The target was flavin reductase from Micromonospora.

Target sequence: MSVPHTPLRPLWLCRSCAAPWPCAPARLRLLQEYADDRVTLLVHLGGMLHDAAGELHRLHPDDGPTPTQLFTRFLGWAMRSTHPDRVPYPKI

Starting nanobody, numbered sequentially along the chain: QLQLVESGGGLVQAGGSMRLSCAASRNIEYYVHGWHRQAPGKQRELVAKIITEKTQYADSVKGRFTISRDNTKNTVYLQMNSLKVEDTAVYYCAADSSGGFVSYWGQGTQVTVSS

Folding the sequences together gives this model.
């Protein structure tokens, strides 16, 4: 019986695999749990990002993960949006 | 900035034991600590890491090596038993501020296992 892939706070490392949470198994479970509900998933992850940023800053005020690193870690993988009819038209 | 200094390396006969120490310049309680090694001509590889209540080991060292730490001395240890010639490498102490990448490296200490 495996330990669930949930965050060990305040370090935000996976209780099961010790990788930075959300680890690969946790991401897969979240995508399944929130199938076809991207907005709710992003709101959930945004709340956890907020908590992780505060907790990791308190532990590592000078040398913890940057806001960009935390955004990529918590939200970046869930925000991947390559829709064929959404043509990128850069405002140059 | 966290500084890491390894000590305890040297020459040892196969089957012997050796303990490496990694002294940190400040409190280590909330870092993920690890030992990595790099043999000549090979990529640096993770050997062991310690996170609060959990330890993890490379398959090649399980049952022979033990990582531990003493937060009161700001020191991380690697106890290496039943050493093999293939364990010969430069051993590096590492610390991760929970970002999932090594934030700090030590300078390394040579471990040489002779037959």
């Amino acid at each position: 019986m495996s330990v669930p892939h949930t965050p060990l706070r305040p370090l935000w490392l996976c209780r099961s695999c010790a990788a930075p949470w959300p680890c690969a198994p946790a991401r897969l479970r979240l995508l399944q749990e929130y199938a076809d509900d991207r907005v709710t998933l992003l709101v959930h992850l945004g709340g956890m990002l907020h908590d992780a940023a505060g907790e990791l800053h308190r532990l590592h005020p000078d040398d913890g993960p940057t806001p960009t690193q935390l955004f990529t870690r918590f939200l970046g993988w869930a925000m991947r949006s390559t829709h064929p009819d959404r043509v990128p038209y850069p405002k140059i | 900035q966290l500084q890491l200094v390894e000590s305890g390396g040297g020459l040892v006969q196969a089957g012997g034991s050796m303990r490496l120490s990694c002294a940190a310049s400040r409190n280590i309680e909330y870092y993920v600590h690890g030992w990595h090694r790099q043999a000549p001509g090979k990529q640096r590889e993770l050997v062991a890491k310690i996170i609060t209540e959990k330890t993890q080991y490379a398959d090649s060292v399980k049952g022979r090596f033990t990582i531990s730490r003493d937060n009161t001395k700001n020191t991380v240890y690697l106890q290496m038993n039943s050493l093999k010639v293939e364990d010969t490498a430069v051993y590096y102490c590492a610390a991760d501020s929970s970002g999932g990448f090594v934030s700090y490296w030590g300078q390394g200490t040579q471990v040489t296992v002779s037959s």

All structures and changes in binding reported here were predicted, not measured.

In round 1, V32W in CDR1 was combined with G100M and F101T in CDR3, and the binder showed a predicted loss in affinity relative to the starting design, which remained the template. Binder V32 and G100 had only grazed target L13 and P20, respectively, while F101 had rested against target Q69. The variant could not be placed reliably, and no single edit could be blamed.

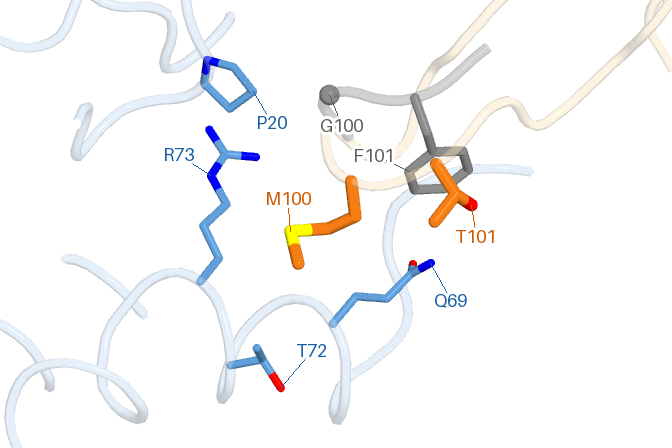
G100M and F101T near target P20, Q69, T72 and R73, with old side chains in gray, new ones in orange and target residues in blue. The close-ups each come from a single predicted structure, whose polar contacts are dashed; the text follows the consensus of the predictions, so the two can differ.

With V32E alone in round 2, the binder was predicted to rank below the template. The valine had lain at the edge of target L13, and the glutamate variant had no dependable pose. A charge was probably a poor neighbor for that leucine.

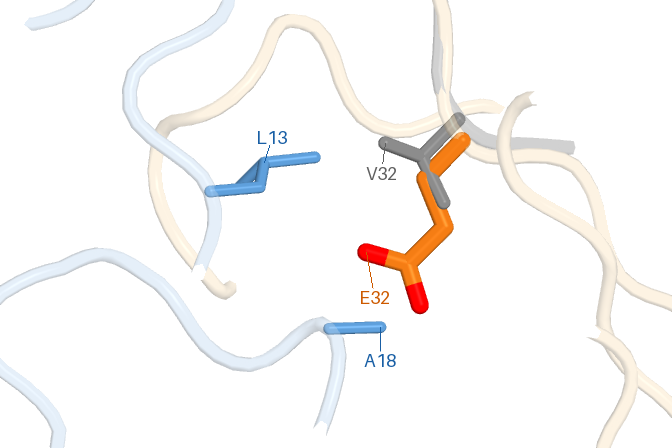
V32E near target L13 and A18.

Round 3 introduced Y31R in CDR1 with S97T and G100A in CDR3, and computed binding weakened. Binder Y31 and S97 had both packed against target H60 and D63, hydrogen bonding to the D63 side chain and backbone, respectively. Removing the tyrosine may have cost the most, but the edits came together and the new arrangement was uncertain. None was kept.

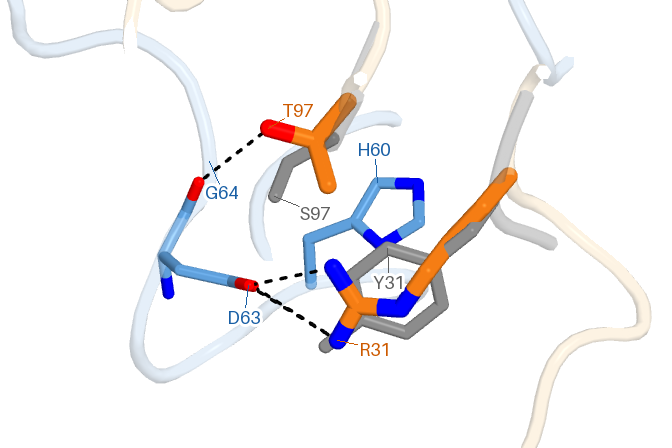
S97T and Y31R near target H60, D63 and G64.

In round 4, K54M in CDR2 with S97T and F101Y in CDR3 was a probable improvement. Binder K54 had hydrogen bonded to the backbone of target R15, whereas M54 lay against target A18. T97 preserved the serine's contacts, and Y101 still packed on target Q69 while adding a hydrogen bond to it, as a hydroxyl allows. Elsewhere, binder S98 gained a hydrogen bond to the target L11 backbone and contact with L13, although binder Y31 stopped packing on target D63. The extra hydrogen bonds plausibly helped, but credit could not be divided among the edits. All three entered the template.

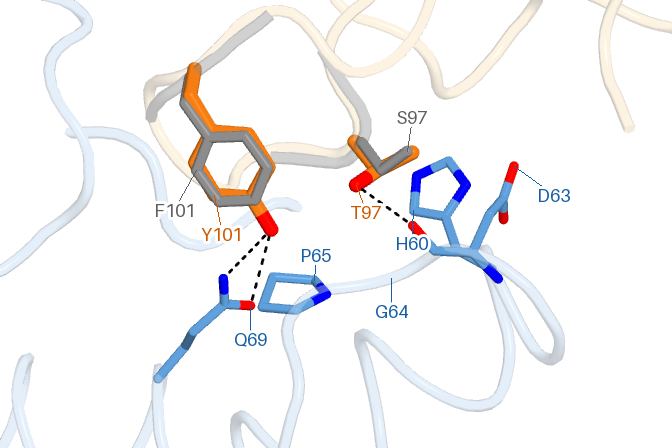
S97T and F101Y near target H60, D63, P65 and Q69.

Round 5 examined S98T in CDR3, and the result was a large predicted loss in binding. The serine had hydrogen bonded to the target L11 backbone and, through its own backbone, to target R73. Threonine packed against target L11 and L13 but bonded to H60 instead. Binder T97 and Y101 also lost their hydrogen bonds to target D63 and Q69, suggesting that the added methyl group displaced the loop. The template kept S98.

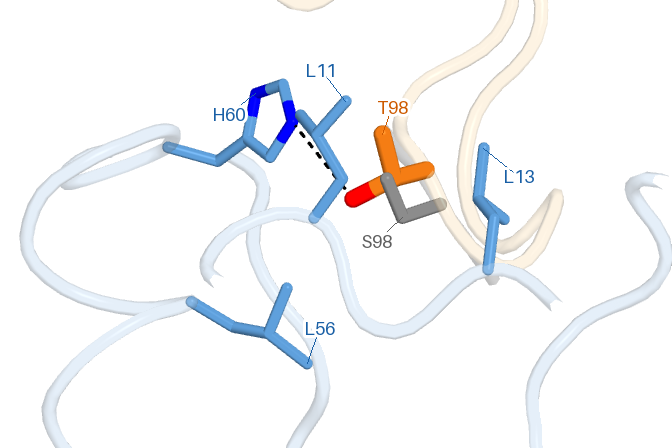
S98T near target L11, L13, L56 and H60.

After V32M in round 6, predicted affinity was about level with the template. Methionine packed against target L13, which valine had only brushed, and binder I51 gained contact with target L11. A flexible nonpolar chain seemed better tolerated than glutamate, but the added contact brought no clear benefit, and V32 stayed.

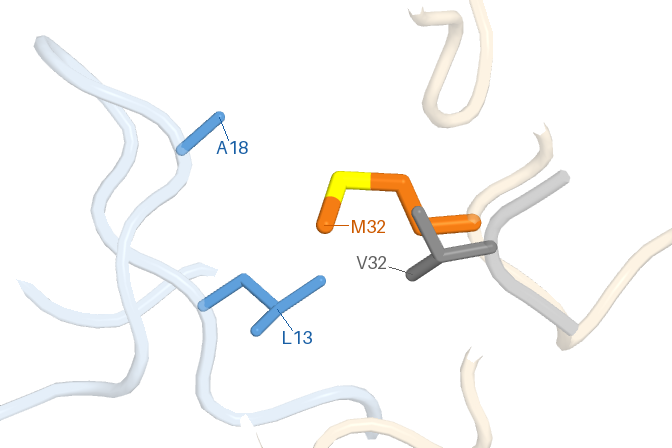
V32M near target L13 and A18.

With R26N in CDR1, the round 7 binder was expected to rank below the template. Arginine had formed a salt bridge with target D63, whereas the shorter, neutral asparagine made no lasting contact. The lost charge pair may have mattered in this template, which retained R26.

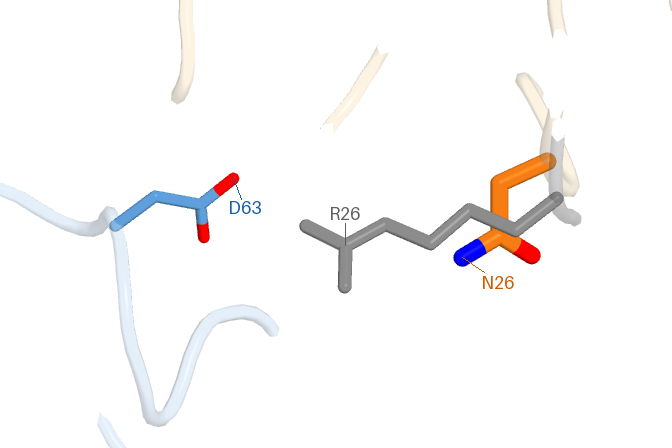
R26N with target D63.

Round 8 made the CDR2 edit I51V, and computed binding improved. Isoleucine had contacted target L13 and A18, while valine kept only L13. The smaller branched side chain may have fitted this nonpolar patch more easily, although the contacts alone did not explain the gain. V51 was carried forward.

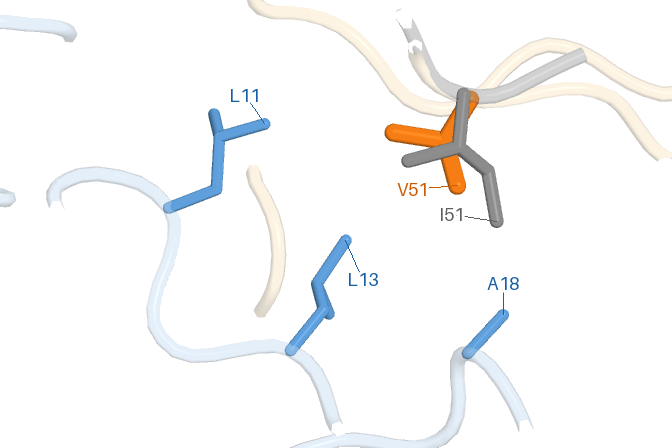
I51V near target L11, L13 and A18.

In round 9, Y31T with the CDR3 edits S103D and Y104R was a probable severe impairment. Binder Y31 and Y104 had both hydrogen bonded to target D63, which S103 had touched lightly. No trustworthy pose emerged for the variant. Removing both tyrosines while placing an acid near that aspartate could have disrupted the site, but the effects were inseparable. The template was unchanged.

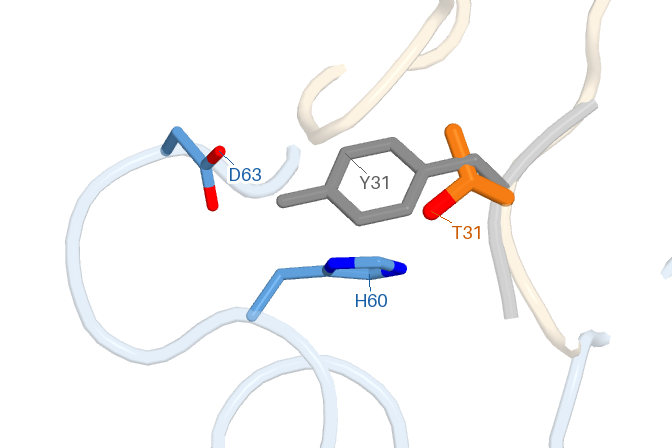
Y31T, overlaid on the template's pose, near target H60 and D63.

Round 10 examined V51D, T97M and Y101I, and the result was a large loss in modelled binding. The edits put a charge where binder V51 had met target L13, lengthened the residue beside target H60 and D63, and removed the ring and hydroxyl that had engaged target Q69. Any of these could have hurt, and the variant's placement was unresolved. All were discarded.

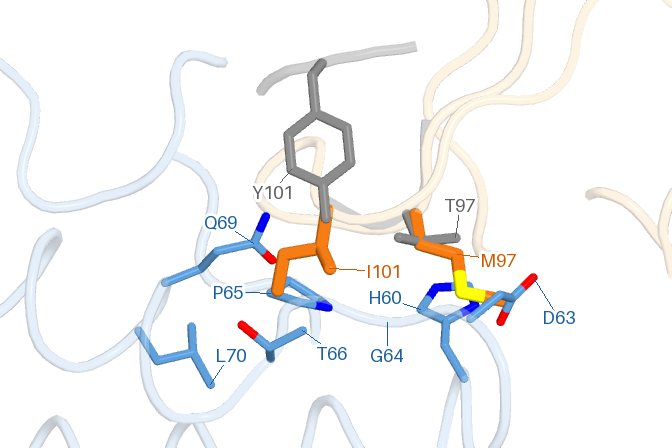
T97M and Y101I, overlaid on the template's pose, near target H60, D63, P65 and Q69.

After E53D in CDR2, the round 11 binder showed roughly the same predicted affinity as the template. Neither acid made a persistent contact with the target, which probably explained why shortening the side chain mattered little. E53 was retained.

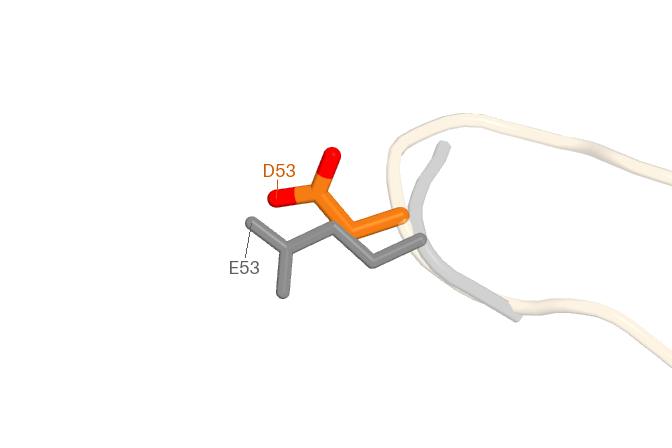
E53D, with no target residue close enough to be drawn.

With S103N in round 12, the binder was predicted to rank above the template. Serine had scarcely reached target D63, whereas asparagine hydrogen bonded to its backbone. The longer, neutral amide apparently bridged the gap, outweighing the loss of the hydrogen bond from binder Y31 to target D63. N103 joined the template.

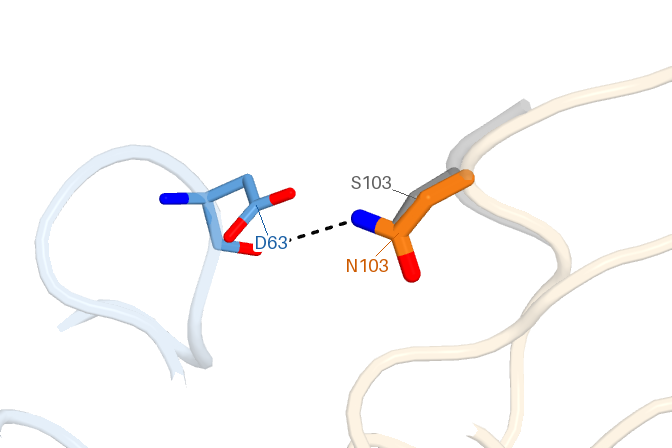
S103N with target D63.

Round 13 introduced T97L, and computed binding weakened sharply. Threonine, like serine before it, had nestled against target H60 and D63 and hydrogen bonded to the D63 backbone. The leucine variant could not be positioned with confidence. Greater bulk, the missing hydroxyl or both were plausible causes, consistent with the earlier variant containing T97M. T97 stayed.

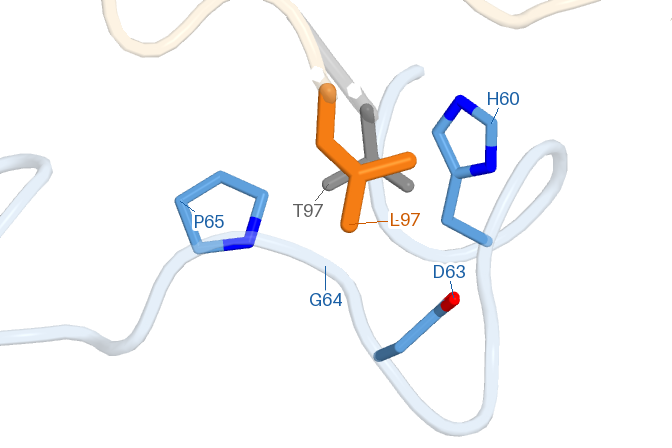
T97L near target H60, D63, G64 and P65.

In round 14, H33M in CDR1 was a probable improvement. Neither histidine nor methionine contacted the target consistently, but binder Y31 recovered its hydrogen bond to target D63. The effect was presumably indirect, perhaps through the way CDR1 was supported. M33 was carried forward.

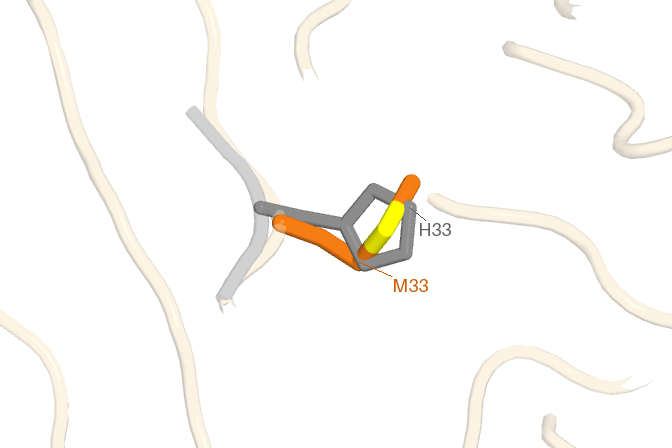
H33M, with no target residue close enough to be drawn.

Round 15 examined R26S, and the result was approximate parity with the template in predicted binding. Serine gave up the salt bridge to target D63, and binder Y31 lost its hydrogen bond to the same residue. The contacts did not explain why this was tolerated when R26N had not been, although the template had since acquired V51, N103 and M33 and may have depended less on the arginine. R26 was kept.

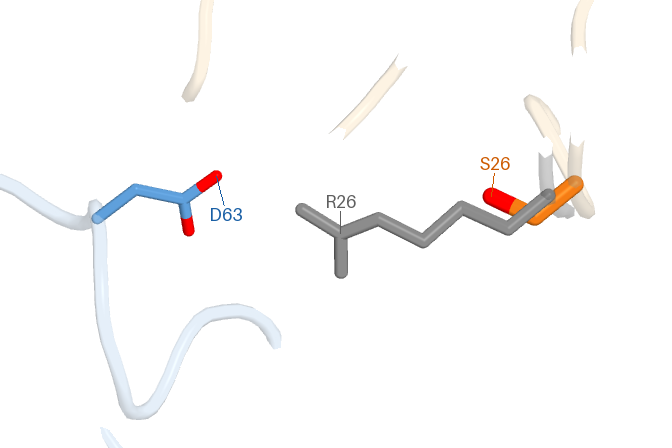
R26S with target D63.

After T52E in CDR2 together with S98T and Y104E in round 16, the binder showed a large predicted loss in affinity. Binder T52 had leaned on target L8, and Y104 had packed against and hydrogen bonded to target D63. The variant had no well-defined pose. S98T had already been damaging alone, and glutamates beside a leucine and an aspartate may have compounded the damage. The template stood.

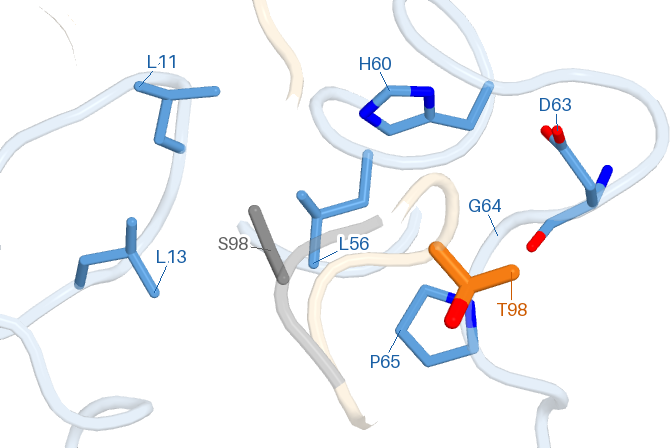
S98T, overlaid on the template's pose, near target L11, L13, H60 and D63.

With G100W in round 17, the binder was expected to rank far below the template. Glycine had only skimmed target P20, whereas tryptophan packed against target P20, R73 and P90. Binder K49 and Q56 also gained packing on target A18 and C17, respectively, but Y101 lost its hydrogen bond to target Q69. The bulky ring, or the loss of glycine's backbone freedom, may have strained CDR3 more than the new contacts repaid. G100 remained.

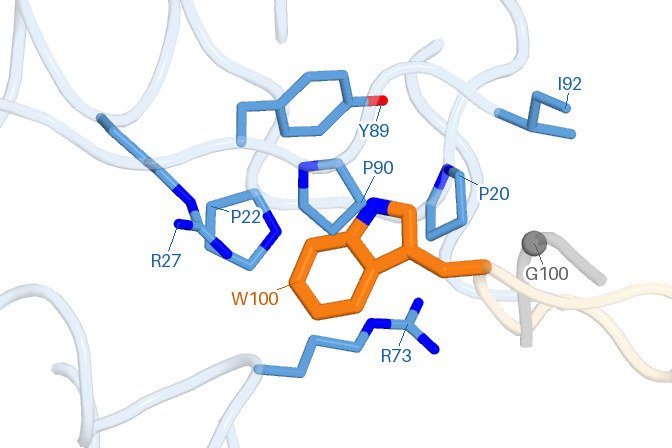
G100W near target P20, R73 and P90.

The best design overall was the round 14 template, which carried H33M, I51V, K54M, S97T, F101Y and S103N and was predicted to bind far better than the start.

Final sequence: QLQLVESGGGLVQAGGSMRLSCAASRNIEYYVMGWHRQAPGKQRELVAKIVTEMTQYADSVKGRFTISRDNTKNTVYLQMNSLKVEDTAVYYCAADTSGGYVNYWGQGTQVTVSS

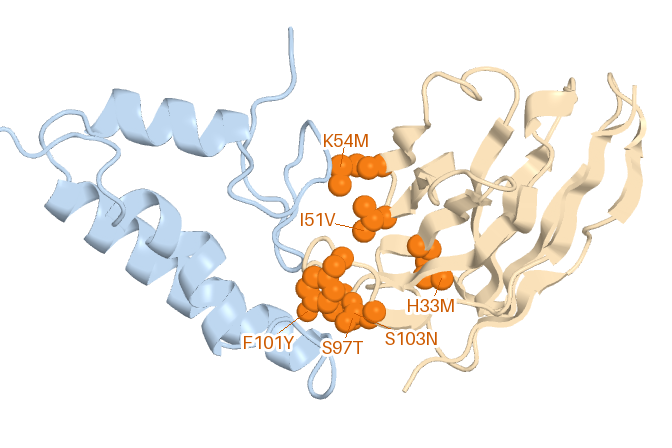
The final complex, with the target in pale blue, the binder in pale orange and side chains differing from the start as orange spheres.

The predictions favored a binder that surrounded target H60 and D63 with aromatic and hydrogen-bonding side chains: tyrosines at 31 and 104, a small hydroxyl-bearing residue at 97 and asparagine at 103. Binder R26 added a salt bridge that appeared dispensable in the last template. In CDR3, they also favored serine at 98, linking target L11, L13 and R73, glycine at 100, and tyrosine at 101 against target Q69. The patch around target L11, L13 and A18 suited nonpolar partners, namely binder V32, V51 and M54, while methionine at 33 seemed to help indirectly. Binder Y30, against target L11, L59 and H60, and binder Q56, bonded to the target C17 backbone, also carried the interface but were never varied.

The predictions disfavored larger side chains at 98 and 100, leucine at 97 and an acid at 32. Combined edits also argued, less directly, against acids near target L8, L13 or D63 and against removing the interface tyrosines. More contact did not by itself mean better predicted binding, particularly when it cost CDR3 its existing hydrogen bonds.